Q: What chemical problem does this site pose?

A: The target, a T9SS type A sorting domain-containing protein from Ignavibacterium sp., presents strands where greasy isoleucines and valines lie beside charged lysines. The binder, a nanobody, has to meet both kinds of chemistry. Every structure and binding effect here is computed, not measured.

Q: The target sequence is: MGKGMITANTSDYHLNENYPNPFNPITKIRFVIPNEVRNLKDFSSQAPRNDNALVTLKVYDILGNEIATLVNEEKPAGVYEVEFNASNLPSGVYIYKLQAGSFIDVKKMILSK

The starting binder is: EVQLVESGGGLVQPGGSLRLSCAASGVTSSSYDMGWFRQAPGKGREFVATHSNDDGSRRTNYADSVKGRFTISRDNAGNSVYLQMNSLRAEDTAVYYCLFIYQGSSPSNRLNIYWGQGTQVTVSS

With each chain numbered sequentially, what happens to affinity when Thr50Phe, Ser52Trp and Ser105Thr enter the binder?

A: Predicted affinity rises, making this mutant the running best. In CDR2, Thr50 and Ser52 only graze the target. Phe50 rests against target Val93, Lys108 and Ile110, and Trp52 against target Pro22 and Ile110, so the rings plausibly cover nonpolar surface the small residues leave open. CDR3 position 105 makes no lasting contact either way. This mutant alone cannot apportion the credit.

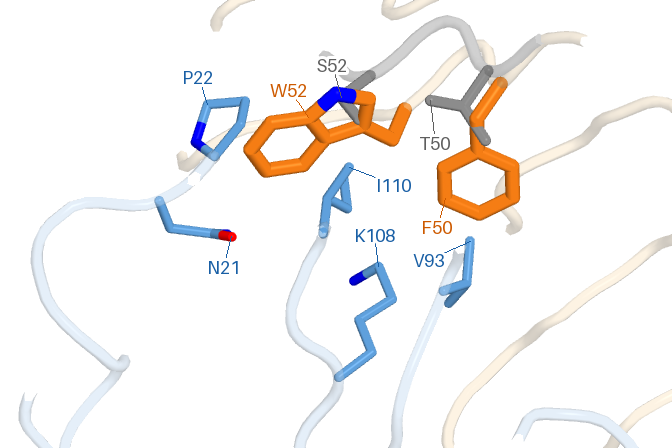
Thr50Phe and Ser52Trp near target Pro22, Val93, Lys108 and Ile110, with old side chains gray, new ones orange and target residues blue. Here and below, any dashes link polar atoms that lie close in one sampled model; some don't hold up in repeat predictions, and the text doesn't count them.

Q: How does a mutant with Phe50Ser, Arg59Tyr and Ile101Val stack up against the running best?

A: It is predicted to fall far behind, with no reliable docking. It gives up the Phe50 ring, replaces a CDR2 arginine that skims target Asn21 and Pro22, and shortens a CDR3 residue near target Ile62 and Val93. Lost nonpolar bulk may be responsible, but the effects are entangled.

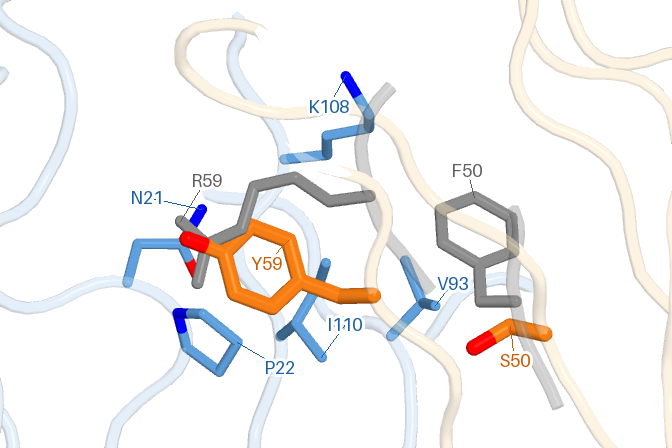
Phe50Ser and Arg59Tyr beside target Asn21, Pro22, Val93, Lys108 and Ile110.

Q: Suppose Leu99Phe, Leu111Pro and Ile113Met go into CDR3. What happens to binding?

A: It would probably weaken greatly, and no convincing complex emerges. In the running best, Leu99 touches target Ile62, Leu111 covers target Ile95 and Val106, and Ile113 lies at the edge of both isoleucines. All three are reshaped at once, and proline also constrains the backbone, so the cause is uncertain.

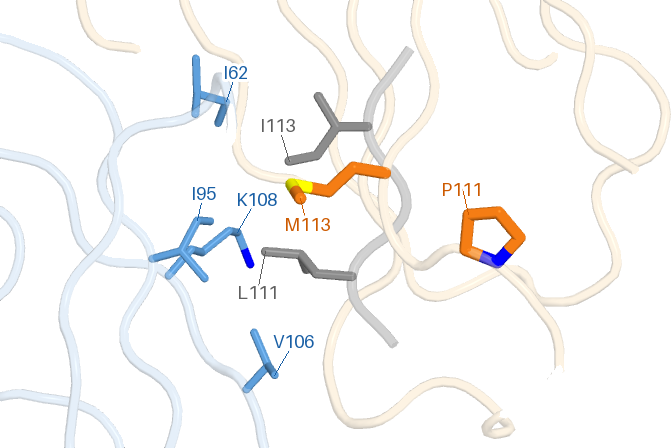
Ile113Met and Leu111Pro with target Ile62, Ile95, Val106 and Lys108.

Q: Does Arg59Tyr alone weaken or strengthen binding?

A: It weakens predicted binding. Arginine's light touch on target Asn21 and Pro22 disappears, and tyrosine finds no steady partner. Such a small contact change explains little.

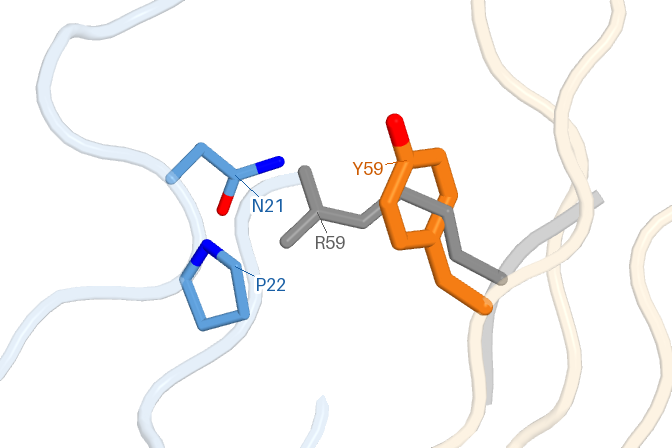
Arg59Tyr near target Asn21 and Pro22.

Q: After Arg59Leu, Leu99Ile and Ile113Ser, does the binder attach better?

A: No, it is predicted to attach far less well, without a dependable pose. Besides the change at 59, the residue against target Ile62 branches differently, and Ser113 brings a small hydroxyl side chain toward target Ile62 and Ile95. Poorer coverage of those isoleucines is one possible reason.

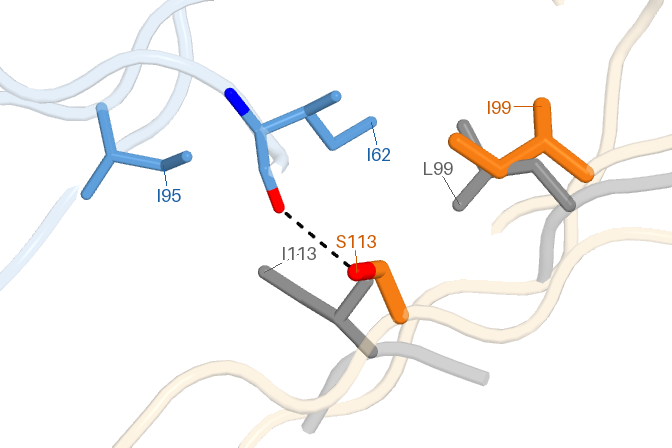
Ile113Ser and Leu99Ile beside target Ile62 and Ile95.

Q: Is Ile113Glu beneficial, detrimental or neutral?

A: Strongly detrimental in the prediction, leaving no trustworthy pose. Ile113 only brushes target Ile62 and Ile95, but glutamate would bring a charge to this greasy patch, with target Asp61 nearby. Shielding that charge from water is probably costly.

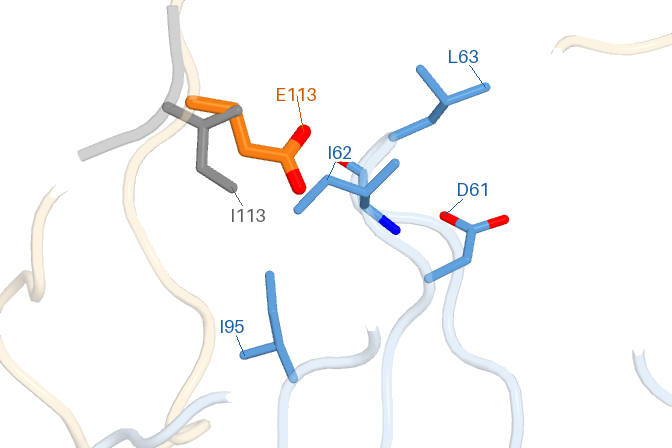
Ile113Glu, laid onto the earlier design's pose, with target Asp61, Ile62, Leu63 and Ile95.

Q: What does Arg59Met do to affinity?

A: Computed affinity rises, and this becomes the running best. Like tyrosine, methionine loses the faint contact with target Asn21 and Pro22 and gains no lasting one, so contacts do not explain the difference. A flexible, uncharged chain may simply fit here more easily than arginine or a rigid ring.

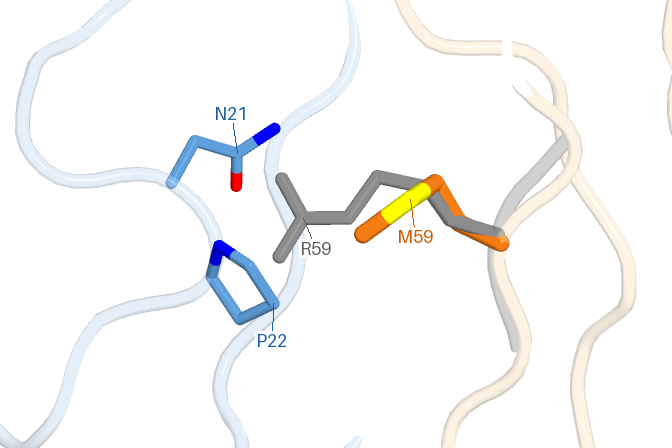
Arg59Met near target Asn21 and Pro22.

Q: How does the Ile113Leu mutant compare with that running best?

A: Roughly level in the prediction, and it is not carried forward. Ile113 now sits against target Ile62 and Ile95, while leucine keeps only Ile62. The position seems to tolerate a new shape if size and hydrophobicity are preserved.

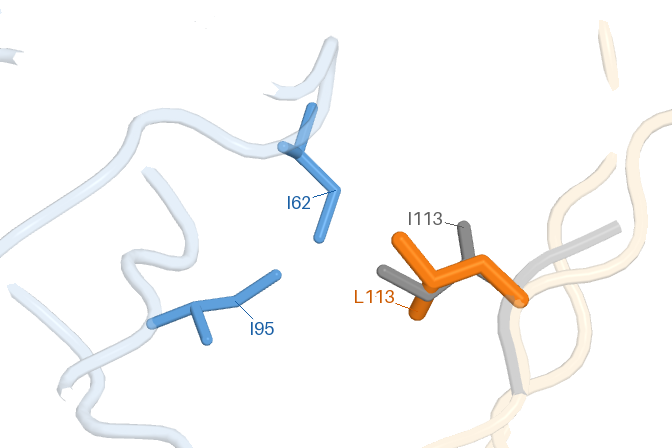
Ile113Leu beside target Ile62 and Ile95.

Q: Suppose Leu99Val is introduced. What happens?

A: Binding would probably change little, so Leu99 stays. The shorter valine hardly reaches target Ile62. Meanwhile binder framework residues Asn61 and Lys67 gain hydrogen bonds to the backbone of target Leu111 and Lys113, respectively, which may offset the loss.

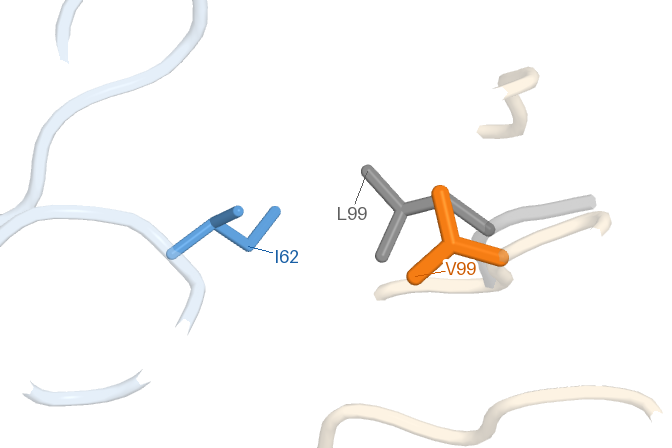
Leu99Val next to target Ile62.

Q: Does Phe50Thr weaken or strengthen binding?

A: It weakens modelled binding. The ring's contact with target Val93, Lys108 and Ile110 dwindles to a light touch on Val93 and Ile110. This lone reversal shows that Phe50 contributes, probably by spanning a gap that threonine cannot.

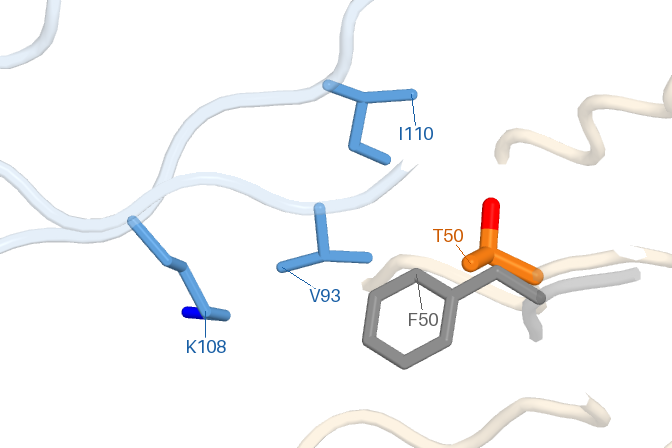
Phe50Thr with target Val93, Lys108 and Ile110.

Q: After Ile101Tyr, does the binder attach better?

A: No, it is expected to attach less well. Isoleucine skims target Ile62 and Val93, whereas tyrosine presses against target Ile95 and Lys108. The binder shifts, and its Trp52 also meets target Lys108. The bulky ring may gain its contacts at the expense of the overall fit.

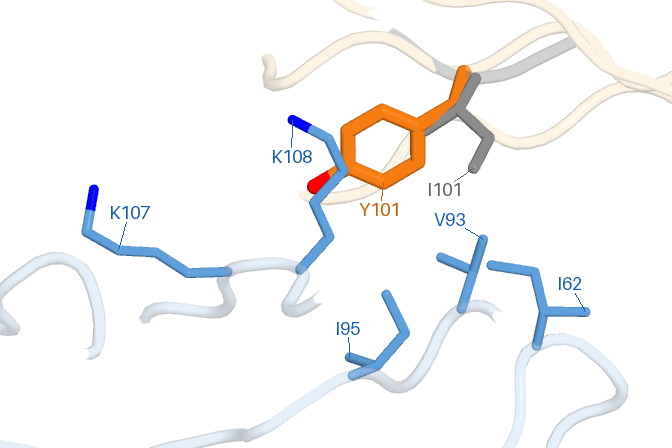
Ile101Tyr among target Ile62, Val93, Ile95, Lys107 and Lys108.

Q: Which label suits Gly56Pro, Arg110Ala and Ile113Ala together: beneficial, detrimental or neutral?

A: Detrimental, by a large predicted margin, and no credible docking remains. Of these binder residues, only Ile113 has steady contacts, with target Ile62 and Ile95, which alanine is probably too short to keep. Proline could also distort CDR2, so the blame cannot be assigned.

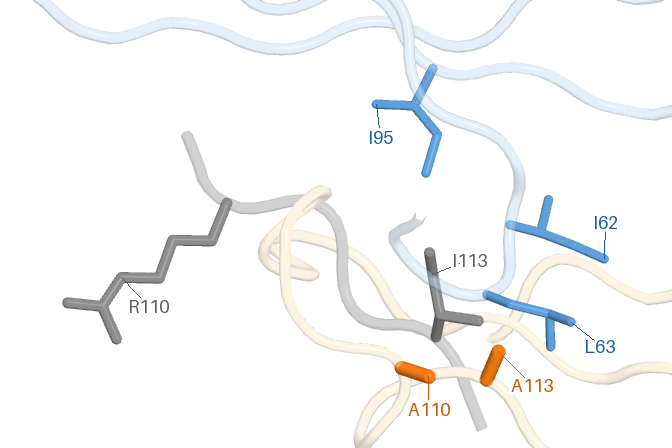
Ile113Ala and Arg110Ala, shown with target Ile62, Leu63 and Ile95.

Q: What happens to affinity with Trp52Ser, Gln103Asp and Asn109Gly?

A: Predicted affinity falls. Ser52 loses tryptophan's hold on target Pro22 and Ile110, and Asp103, in CDR3, loses glutamine's hydrogen bond to the backbone of target Val106. Position 109 grazes target Ile104, Asp105 and Val106 either way. The first two losses are the likelier causes.

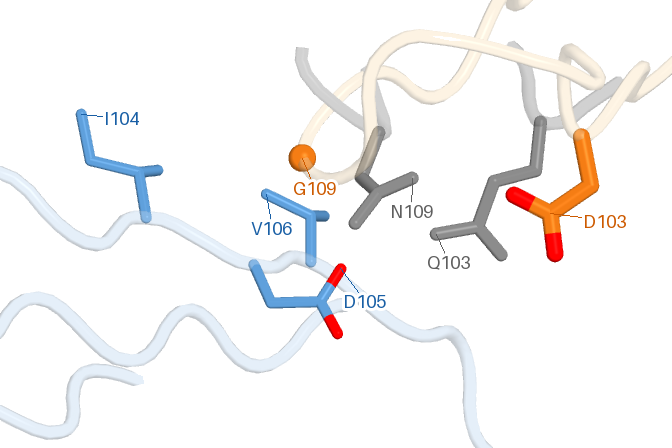
Asn109Gly and Gln103Asp near target Ile104, Asp105 and Val106.

Q: How does a mutant with Ser31Asn, Ile101Met and Gln103Ile stack up?

A: It comes out ahead in predicted binding and becomes the running best. Met101 reaches target Ile62, Ile95 and Lys108, where isoleucine only skims Ile62 and Val93. Ile103 trades the backbone hydrogen bond for close contact with target Val106 and Lys107. Position 31, in CDR1, still has no steady partner.

Nearby, binder Trp52 leaves target Pro22 and gains Lys108 and Met109, binder Phe50 keeps only target Val93, and binder Phe37 gains target Leu63. Lysine's long carbon stem is itself nonpolar, which may explain why greasy side chains suit this stretch.

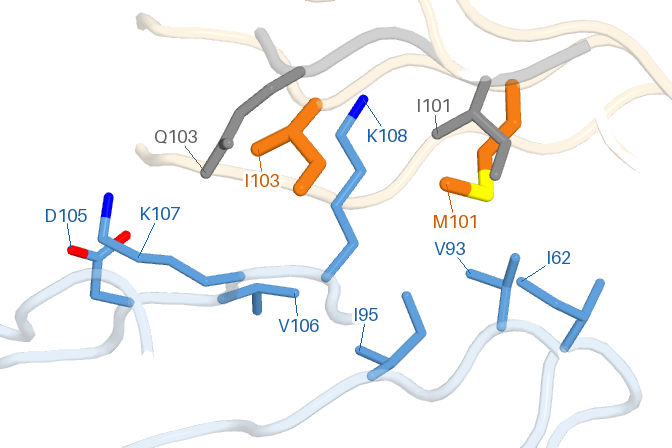
Ile101Met and Gln103Ile with target Ile62, Ile95, Val106, Lys107 and Lys108.

Q: Suppose Asp33Glu, Phe50Ile and Met101Phe are added. What happens to binding?

A: It would probably weaken. In CDR1, Glu33 keeps the salt bridge to target Lys108 but lacks aspartate's snug fit against it. Ile50 still touches target Val93, and Phe101 exchanges target Ile95 for Val93. Binder Trp52 and Met59 lose target Met109 and Ile110, respectively. Several small misfits may add up.

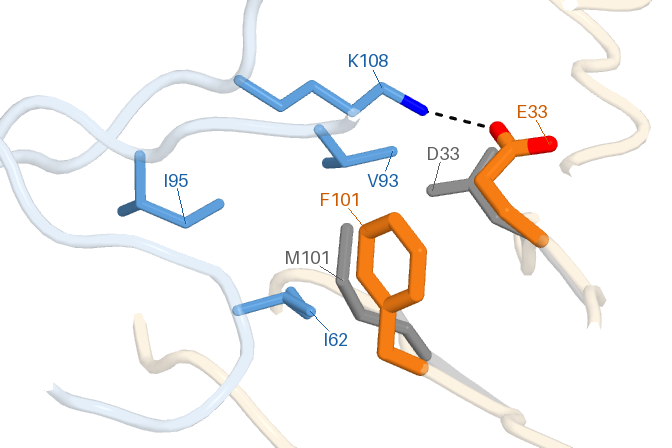
Met101Phe and Asp33Glu beside target Ile62, Val93, Ile95 and Lys108.

Q: Does Met101Ile alone weaken or strengthen binding?

A: It weakens computed binding. Isoleucine keeps target Ile62 but loses Ile95 and Lys108, and the binder's Phe50 and Trp52 drift back toward their earlier contacts. This isolates a contribution from Met101, whose unbranched chain probably reaches farther than isoleucine while bending as a ring cannot.

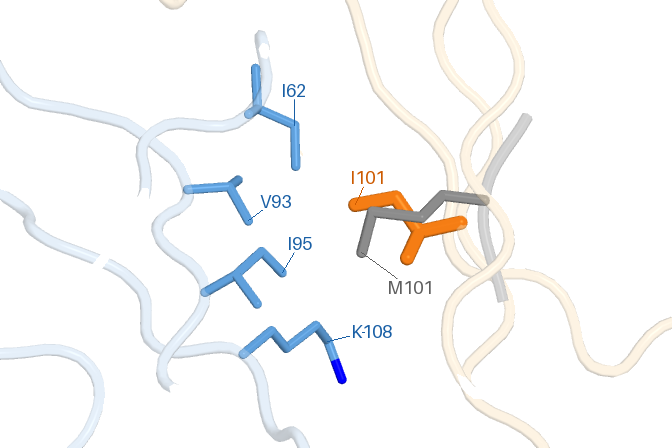
Met101Ile among target Ile62, Val93, Ile95 and Lys108.

Q: After Met101Ile, Ile103Glu and Asn112Tyr, does the binder attach better?

A: No, it attaches less well in the prediction. Ile101 keeps only target Lys108. Glu103 forms a salt bridge with that lysine but gives up target Val106 and Lys107, and binder position 112 has no lasting contact before or after. The new charge pair does not rescue the mutant, though Met101Ile could account for the decline by itself.

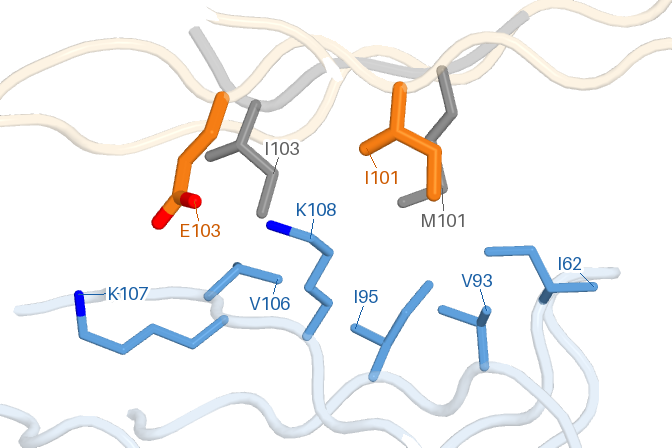
Met101Ile and Ile103Glu with target Ile62, Ile95, Val106, Lys107 and Lys108.

Q: Are Asp33Ser, Phe50Thr and Met101Ile together beneficial, detrimental or neutral?

A: Severely detrimental as modelled, with no reliable pose. Serine cannot form Asp33's salt bridge to target Lys108, and the other two mutations each lower predicted binding on their own. Weakening the grip on target Lys108 and its greasy neighbors together is probably too much, although Asp33's share is not isolated.

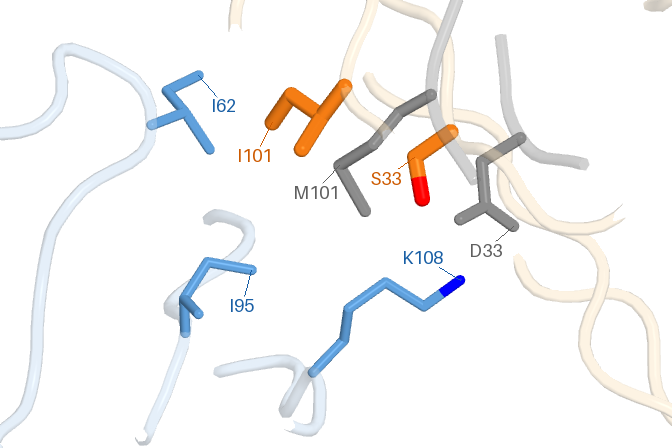
Met101Ile and Asp33Ser near target Ile62, Ile95 and Lys108.

Q: Which design is best overall?

A: The one carrying Ser31Asn, Thr50Phe, Ser52Trp, Arg59Met, Ile101Met, Gln103Ile and Ser105Thr. It is predicted to bind far better than the start, with a confidently modelled interface.

Its sequence is: EVQLVESGGGLVQPGGSLRLSCAASGVTSSNYDMGWFRQAPGKGREFVAFHWNDDGSRMTNYADSVKGRFTISRDNAGNSVYLQMNSLRAEDTAVYYCLFMYIGTSPSNRLNIYWGQGTQVTVSS

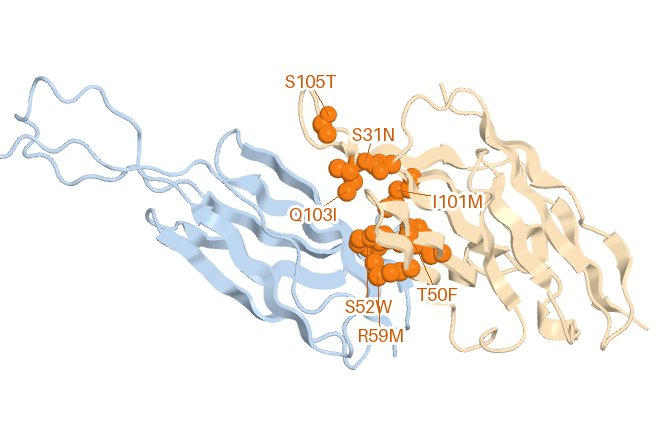
The whole final complex, with the target pale blue, the binder pale orange and side chains that differ from the start as orange spheres.

Q: What does this target want from a binder?

A: The predictions favor broad nonpolar coverage. Target Ile62, Leu63 and Ile95 are covered collectively by the binder's Leu99, Met101, Leu111 and Ile113, with framework Phe37 and Trp115. Position 101 does best with flexible methionine, and 113 accepts isoleucine or leucine.

In CDR2, they favor Phe50 over target Val93, Trp52 across target Lys108, Met109 and Ile110, and Met59, which in this design rests on target Pro22 and Ile110. Binder Ile103 covers target Val106 and Lys107, though neither its benefit nor Trp52's is isolated. Polar contacts complete the interface: binder Asp33 pairs with target Lys108, and binder Asn61 and Lys67 form hydrogen bonds to the target backbone.

The predictions disfavor a negative charge at binder position 113, a small side chain at 50, and tyrosine at 59 or 101. They also warn against trimming several contacting side chains together, or assuming that an extra contact or salt bridge means a better fit.